Fitting a nanobody to a PqqD family chaperone

A tryptophan sits in the middle of a short strand on the lasso peptide biosynthesis PqqD family chaperone from Actinomycetes, flanked by a phenylalanine and two arginines. That strand and the helices beside it were the target site for a nanobody. All structures and outcomes described here are predictions from a structural model, plausible but never measured.

Target sequence: MMLALPREVVLTETESGAVLLNERDGRFWRLNGSGTVALRLLLEGRTPQEAAERLSGGERFRERALADVRGLVDALRAAGLVVVR

Starting nanobody: QWQLVESGGGLVQAGGSLRLSCTASGRTVSSLNVGWYRQTAGNEREWVAYIDRDGFTIYADSVKGRFTISRDNAKNTVYLQMNSLKPEDTAVYYCAANDFPLYIPINPSEWDSWGQGTPVTVSS

Numbering runs sequentially along each chain, without an antibody scheme. At the start, the nanobody's CDR3 loop made backbone hydrogen bonds to target R30 and N32, while its L102 and Y103 reached the helices. From CDR2, Y50, D52 and F56 gathered around target R30. Each variant was made from the best design so far, the incumbent.

The first variant was P105->N, and the predicted verdict was neutral for binding. Asparagine rested against the target's tryptophan, W29, as proline had, suggesting that this CDR3 contact did not require a proline ring. The incumbent stayed.

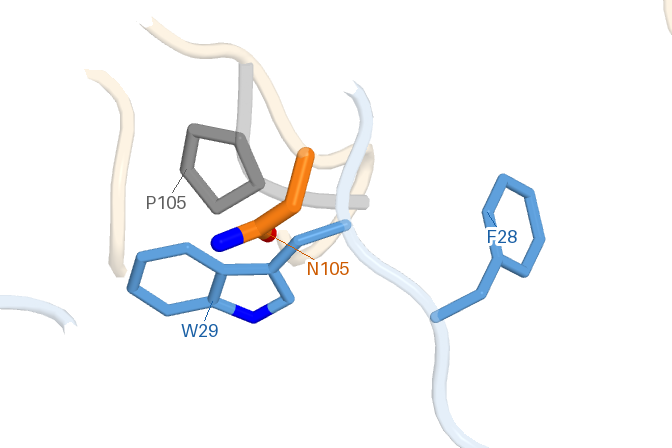
P105->N near target F28 and W29, with the old side chain in gray, the new one in orange and target residues in blue. Only one of the repeated predictions is pictured each time, with dashes for its possible hydrogen bonds; the description keeps to bonds found in a majority of the models.

My read on Y103->W was a probable loss in predicted affinity. Tyrosine had fitted against target W29, L72 and A75, whereas the mutant could not be placed reliably. The larger ring may have been a poor fit between strand and helix.

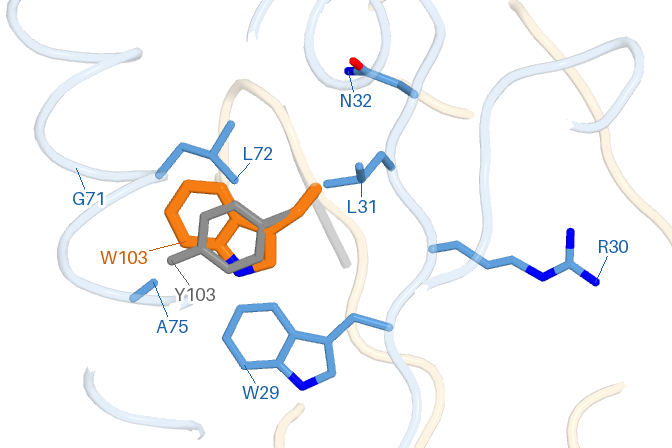
Y103->W with target residues including W29, L31, L72 and A75.

Versus the incumbent, Y50->E was predicted to bind about equally well. In CDR2, ring packing on target R30 gave way to a salt bridge, and binder P105 lost its contact with target W29. The new charge pair may only have repaid the lost packing, and tyrosine stayed.

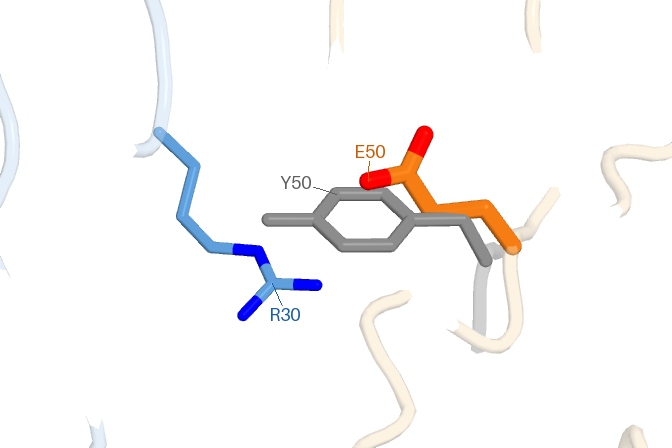
Y50->E beside target R30.

For D54->Y, also in CDR2, the computed verdict was neutral. Aspartate had only grazed target N32. Tyrosine lay against target S34, L55, A65 and D68, hydrogen bonding to D68 and the backbone of A65. The pose shifted, however: binder Y50 and D52 gained contacts, while F56 left target R30 and Y103 left target L72 and A75. Gains and losses apparently cancelled, and the mutation was not kept.

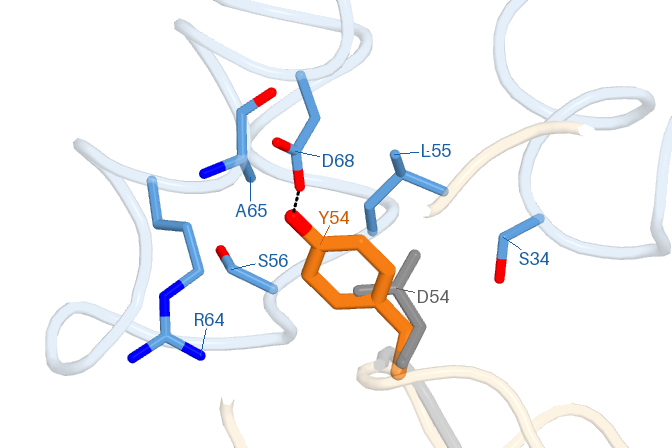
D54->Y near target S34, L55, A65 and D68, with the old binder laid onto the new pose.

Y103->N read as a likely loss in modelled affinity. No dependable pose emerged, but a short, polar asparagine would struggle to cover target W29, L72 and A75 as tyrosine had. With both a larger and a smaller replacement faring worse, this spot seemed selective about shape.

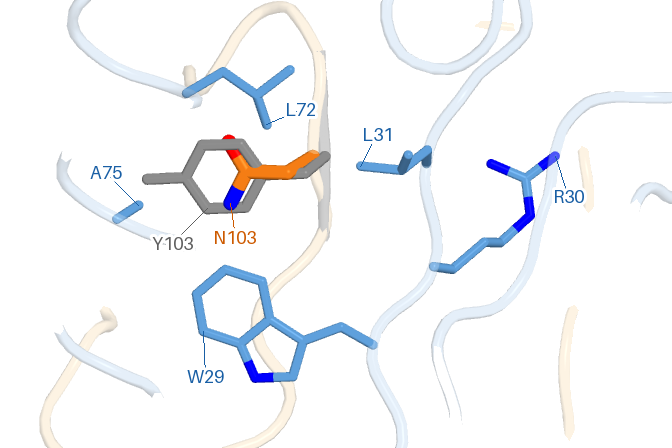
Y103->N with target W29, R30, L31, L72 and A75.

Against the incumbent, Y50->A/N107->Y was predicted to bind worse. It removed the CDR2 ring lying on target R30 and added a CDR3 ring where asparagine had scarcely reached target R27. The resulting pose was uncertain, and neither mutation could be blamed alone.

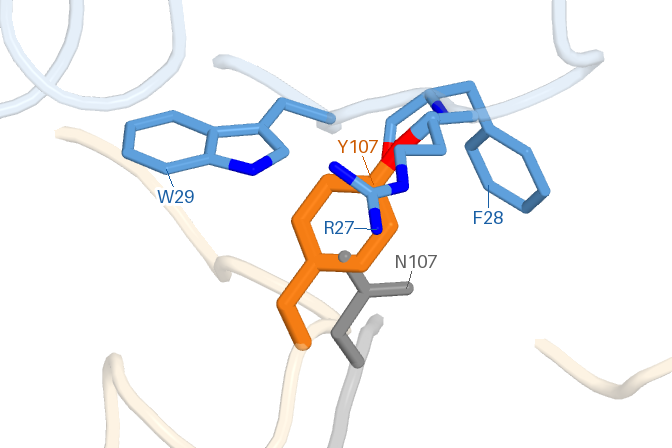
N107->Y near target R27, F28 and W29.

The verdict on F56->W/L102->G was destabilizing for predicted binding. Binder F56 had touched target S16 and R30, while L102 had nestled among target S34, G35, L55, D68, V69 and L72. Glycine would empty that pocket and loosen the loop, a plausible cause, but the model found no clear arrangement and the bulkier CDR2 ring may also have mattered.

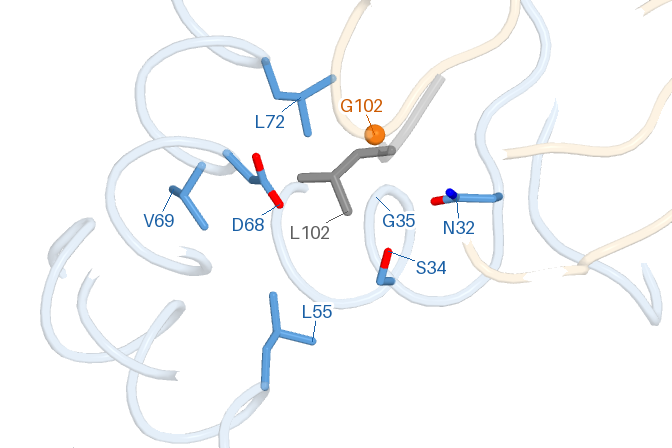
L102->G among target N32, S34, G35, L55, D68, V69 and L72.

I read D99->V/P101->S as a probable drop in computed affinity. Binder D99 had no lasting target contact, but P101 had leaned on target D68 and hydrogen bonded through its backbone to target N32. Either mutation might have disturbed the shape of CDR3, though there was no trustworthy pose to show it.

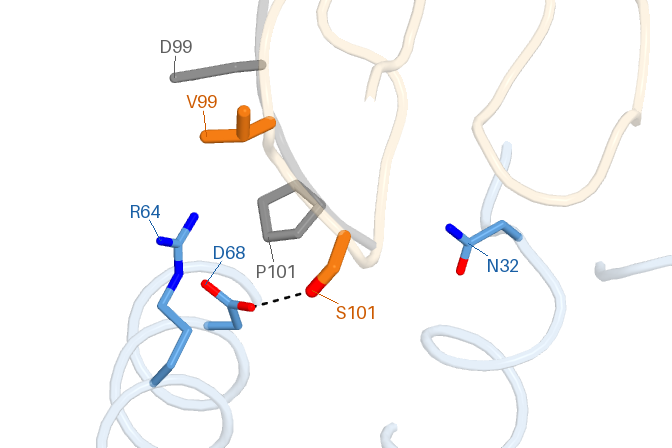
D99->V/P101->S near target N32, R64 and D68.

Compared with the incumbent, P105->W was expected to bind worse. Proline had sat against target W29, and with tryptophan the nanobody's placement became unclear. Since asparagine had been tolerated, excess bulk seemed a likelier cause than lost rigidity.

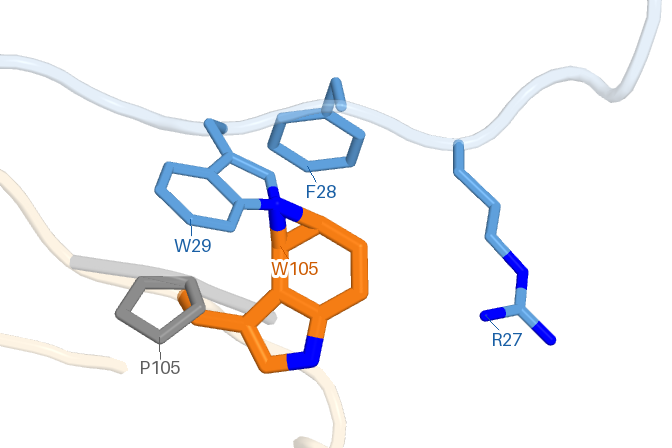
P105->W beside target R27, F28 and W29.

For P105->W/N107->Y, the modelled verdict was destabilizing for binding. Large rings replaced the proline on target W29 and the asparagine near target R27, leaving no well-defined pose. P105->W had been unfavorable alone, and adding tyrosine did not rescue it.

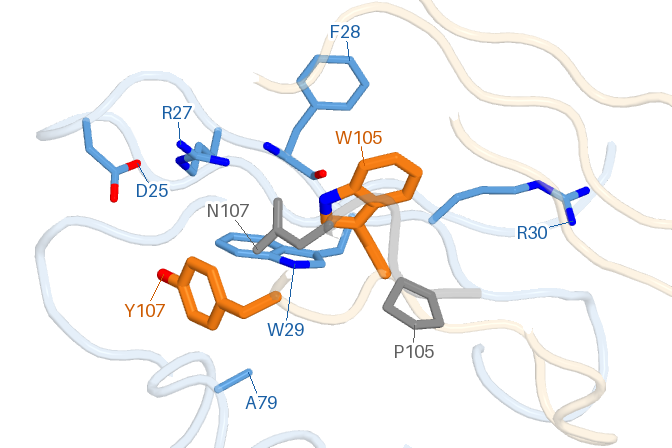
P105->W/N107->Y with target residues including R27, F28, W29 and A79.

My read on R53->N was probably no real difference in predicted affinity. The CDR2 arginine had sat near another positive charge, target R64, whereas asparagine hydrogen bonded to target N32. That looked like better chemistry, so the contacts did not explain the tie. The starting design remained the incumbent.

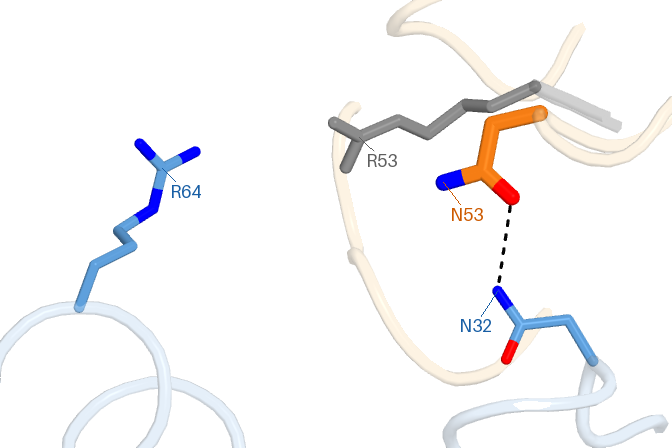
R53->N with target N32 and R64.

Versus the incumbent, I58->M/I104->V was predicted to bind better. In CDR2, I58 had made no consistent contact, but the longer, flexible methionine reached target F28. In CDR3, valine preserved the backbone hydrogen bond with target R30. Binder W47, in the framework, also met target F28, and binder Y103 met target L31. Broader hydrophobic packing may explain the gain, although neither mutation was tested alone. Both entered the new incumbent.

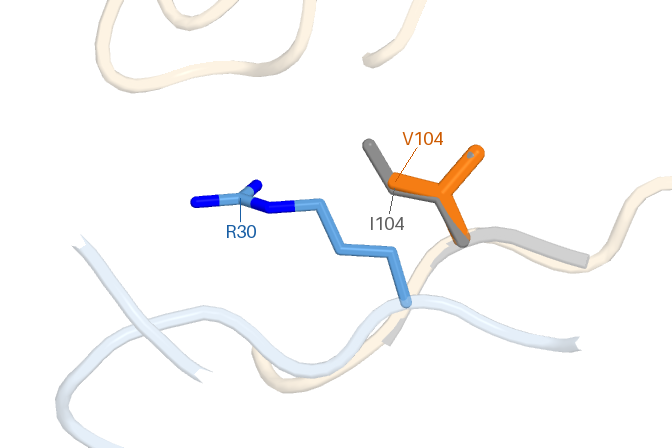
I104->V beside target R30.

The next change, E110->D, drew a neutral verdict for predicted binding. In the incumbent, this CDR3 glutamate touched target W29 and hydrogen bonded to it. The shorter aspartate did both too, though binder W47 lost contact with target F28. Either acid seemed adequate, and glutamate stayed.

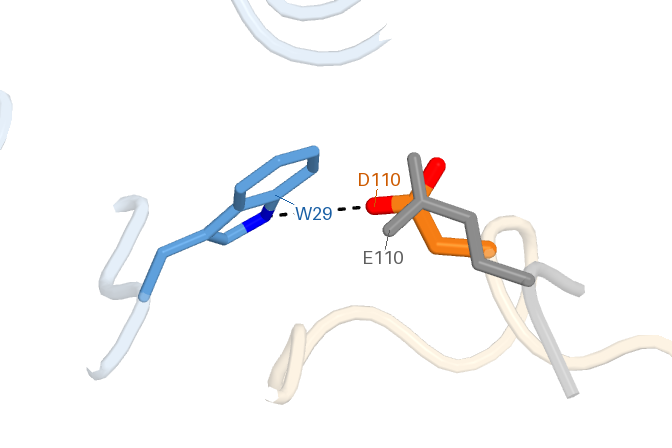
E110->D beside target W29.

N107->H read as a probable gain in modelled affinity. Asparagine had no stable partner in the incumbent, while histidine both lay against target R27 and hydrogen bonded to it. A compact ring that can accept a hydrogen bond plausibly suits arginine's flat, donor-rich tip. This variant became the incumbent.

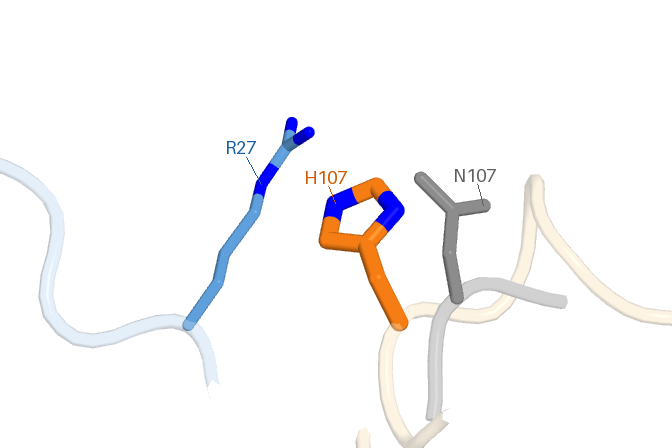
N107->H beside target R27.

Against that incumbent, H107->Y was predicted to bind far worse. Tyrosine still touched target R27 but lost the hydrogen bond. Binder E110 gained a salt bridge to target R27 and a hydrogen bond to target W29, without making up the difference. A ring alone was apparently insufficient, and histidine's size or nitrogen placement probably mattered.

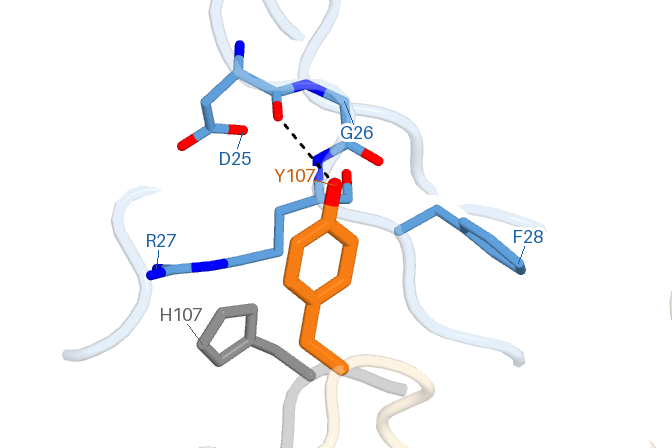
H107->Y near target D25, G26, R27 and F28.

For I106->A/H107->N, the computed verdict was strongly destabilizing for binding. Alanine still touched target F28 but lacked the backbone hydrogen bond that isoleucine made with it in the incumbent, and asparagine only brushed target R27. This end of CDR3 seemed to have loosened. Undoing the histidine gain likely contributed, while alanine's share was not isolated.

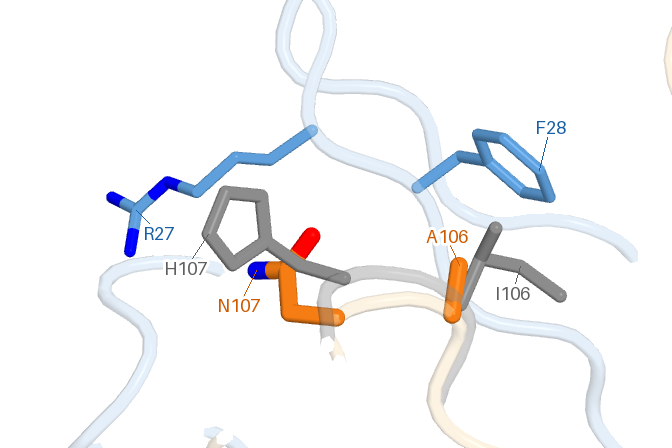
I106->A/H107->N with target R27 and F28.

I read F100->Y as probably making no real difference to predicted affinity. Neither CDR3 ring engaged the target steadily, which may explain the tie. Elsewhere, binder E110 regained its hydrogen bond to target W29 and binder L102 lost touch with target V69. Phenylalanine stayed.

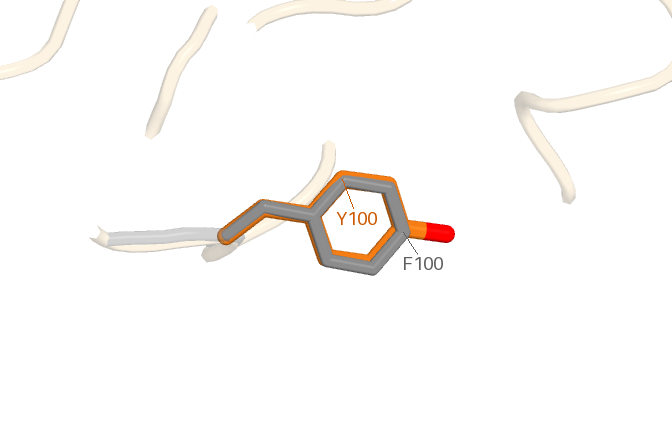
F100->Y, with no target residue close enough to be drawn.

Versus the incumbent, Y50->F was predicted to bind far better, and it was kept. Both rings lay against target R30, so the contacts did not explain the large gain. Perhaps phenylalanine preserved the aromatic packing that glutamate and alanine could not offer, while avoiding the cost of burying a hydroxyl.

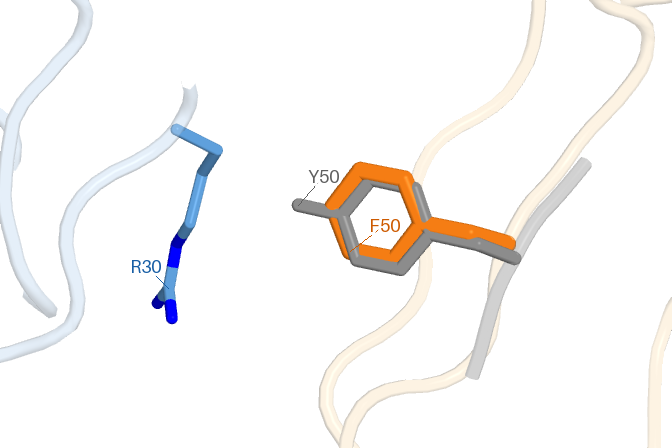
Y50->F beside target R30.

The best design overall carried Y50->F/I58->M/I104->V/N107->H. It was predicted to bind far better than the start, with a confidently modelled interface.

Final nanobody: QWQLVESGGGLVQAGGSLRLSCTASGRTVSSLNVGWYRQTAGNEREWVAFIDRDGFTMYADSVKGRFTISRDNAKNTVYLQMNSLKPEDTAVYYCAANDFPLYVPIHPSEWDSWGQGTPVTVSS

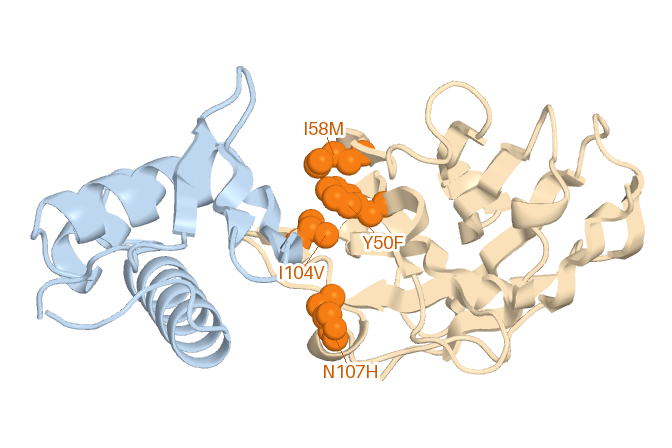
The final complex, with the target in pale blue, the binder in pale orange and side chains that differ from the start as orange spheres.

For this target, the predictions favored a CDR3 that pairs backbone to backbone along the strand and the loop after it, with binder L102, V104 and I106 bonded to target N32, R30 and F28 respectively. Its side chains supplied a leucine at 102 for the helical pocket, a tyrosine at 103 to span strand and helix, a compact residue at 105 against target W29, and a hydrogen-bonding histidine at 107 for target R27.

Outside that loop, they favored surrounding target R30 with a hydroxyl-free aromatic ring at binder position 50, alongside acidic D52 and aromatic F56, and covering target F28 with hydrophobic groups such as binder M58 and W47. New polar contacts from CDR2 brought no predicted advantage. The changes to avoid were a larger or much smaller residue at 103, bulk at 105, tyrosine at 107 and, on the weaker evidence of paired mutations, trimming L102 or I106 or replacing P101.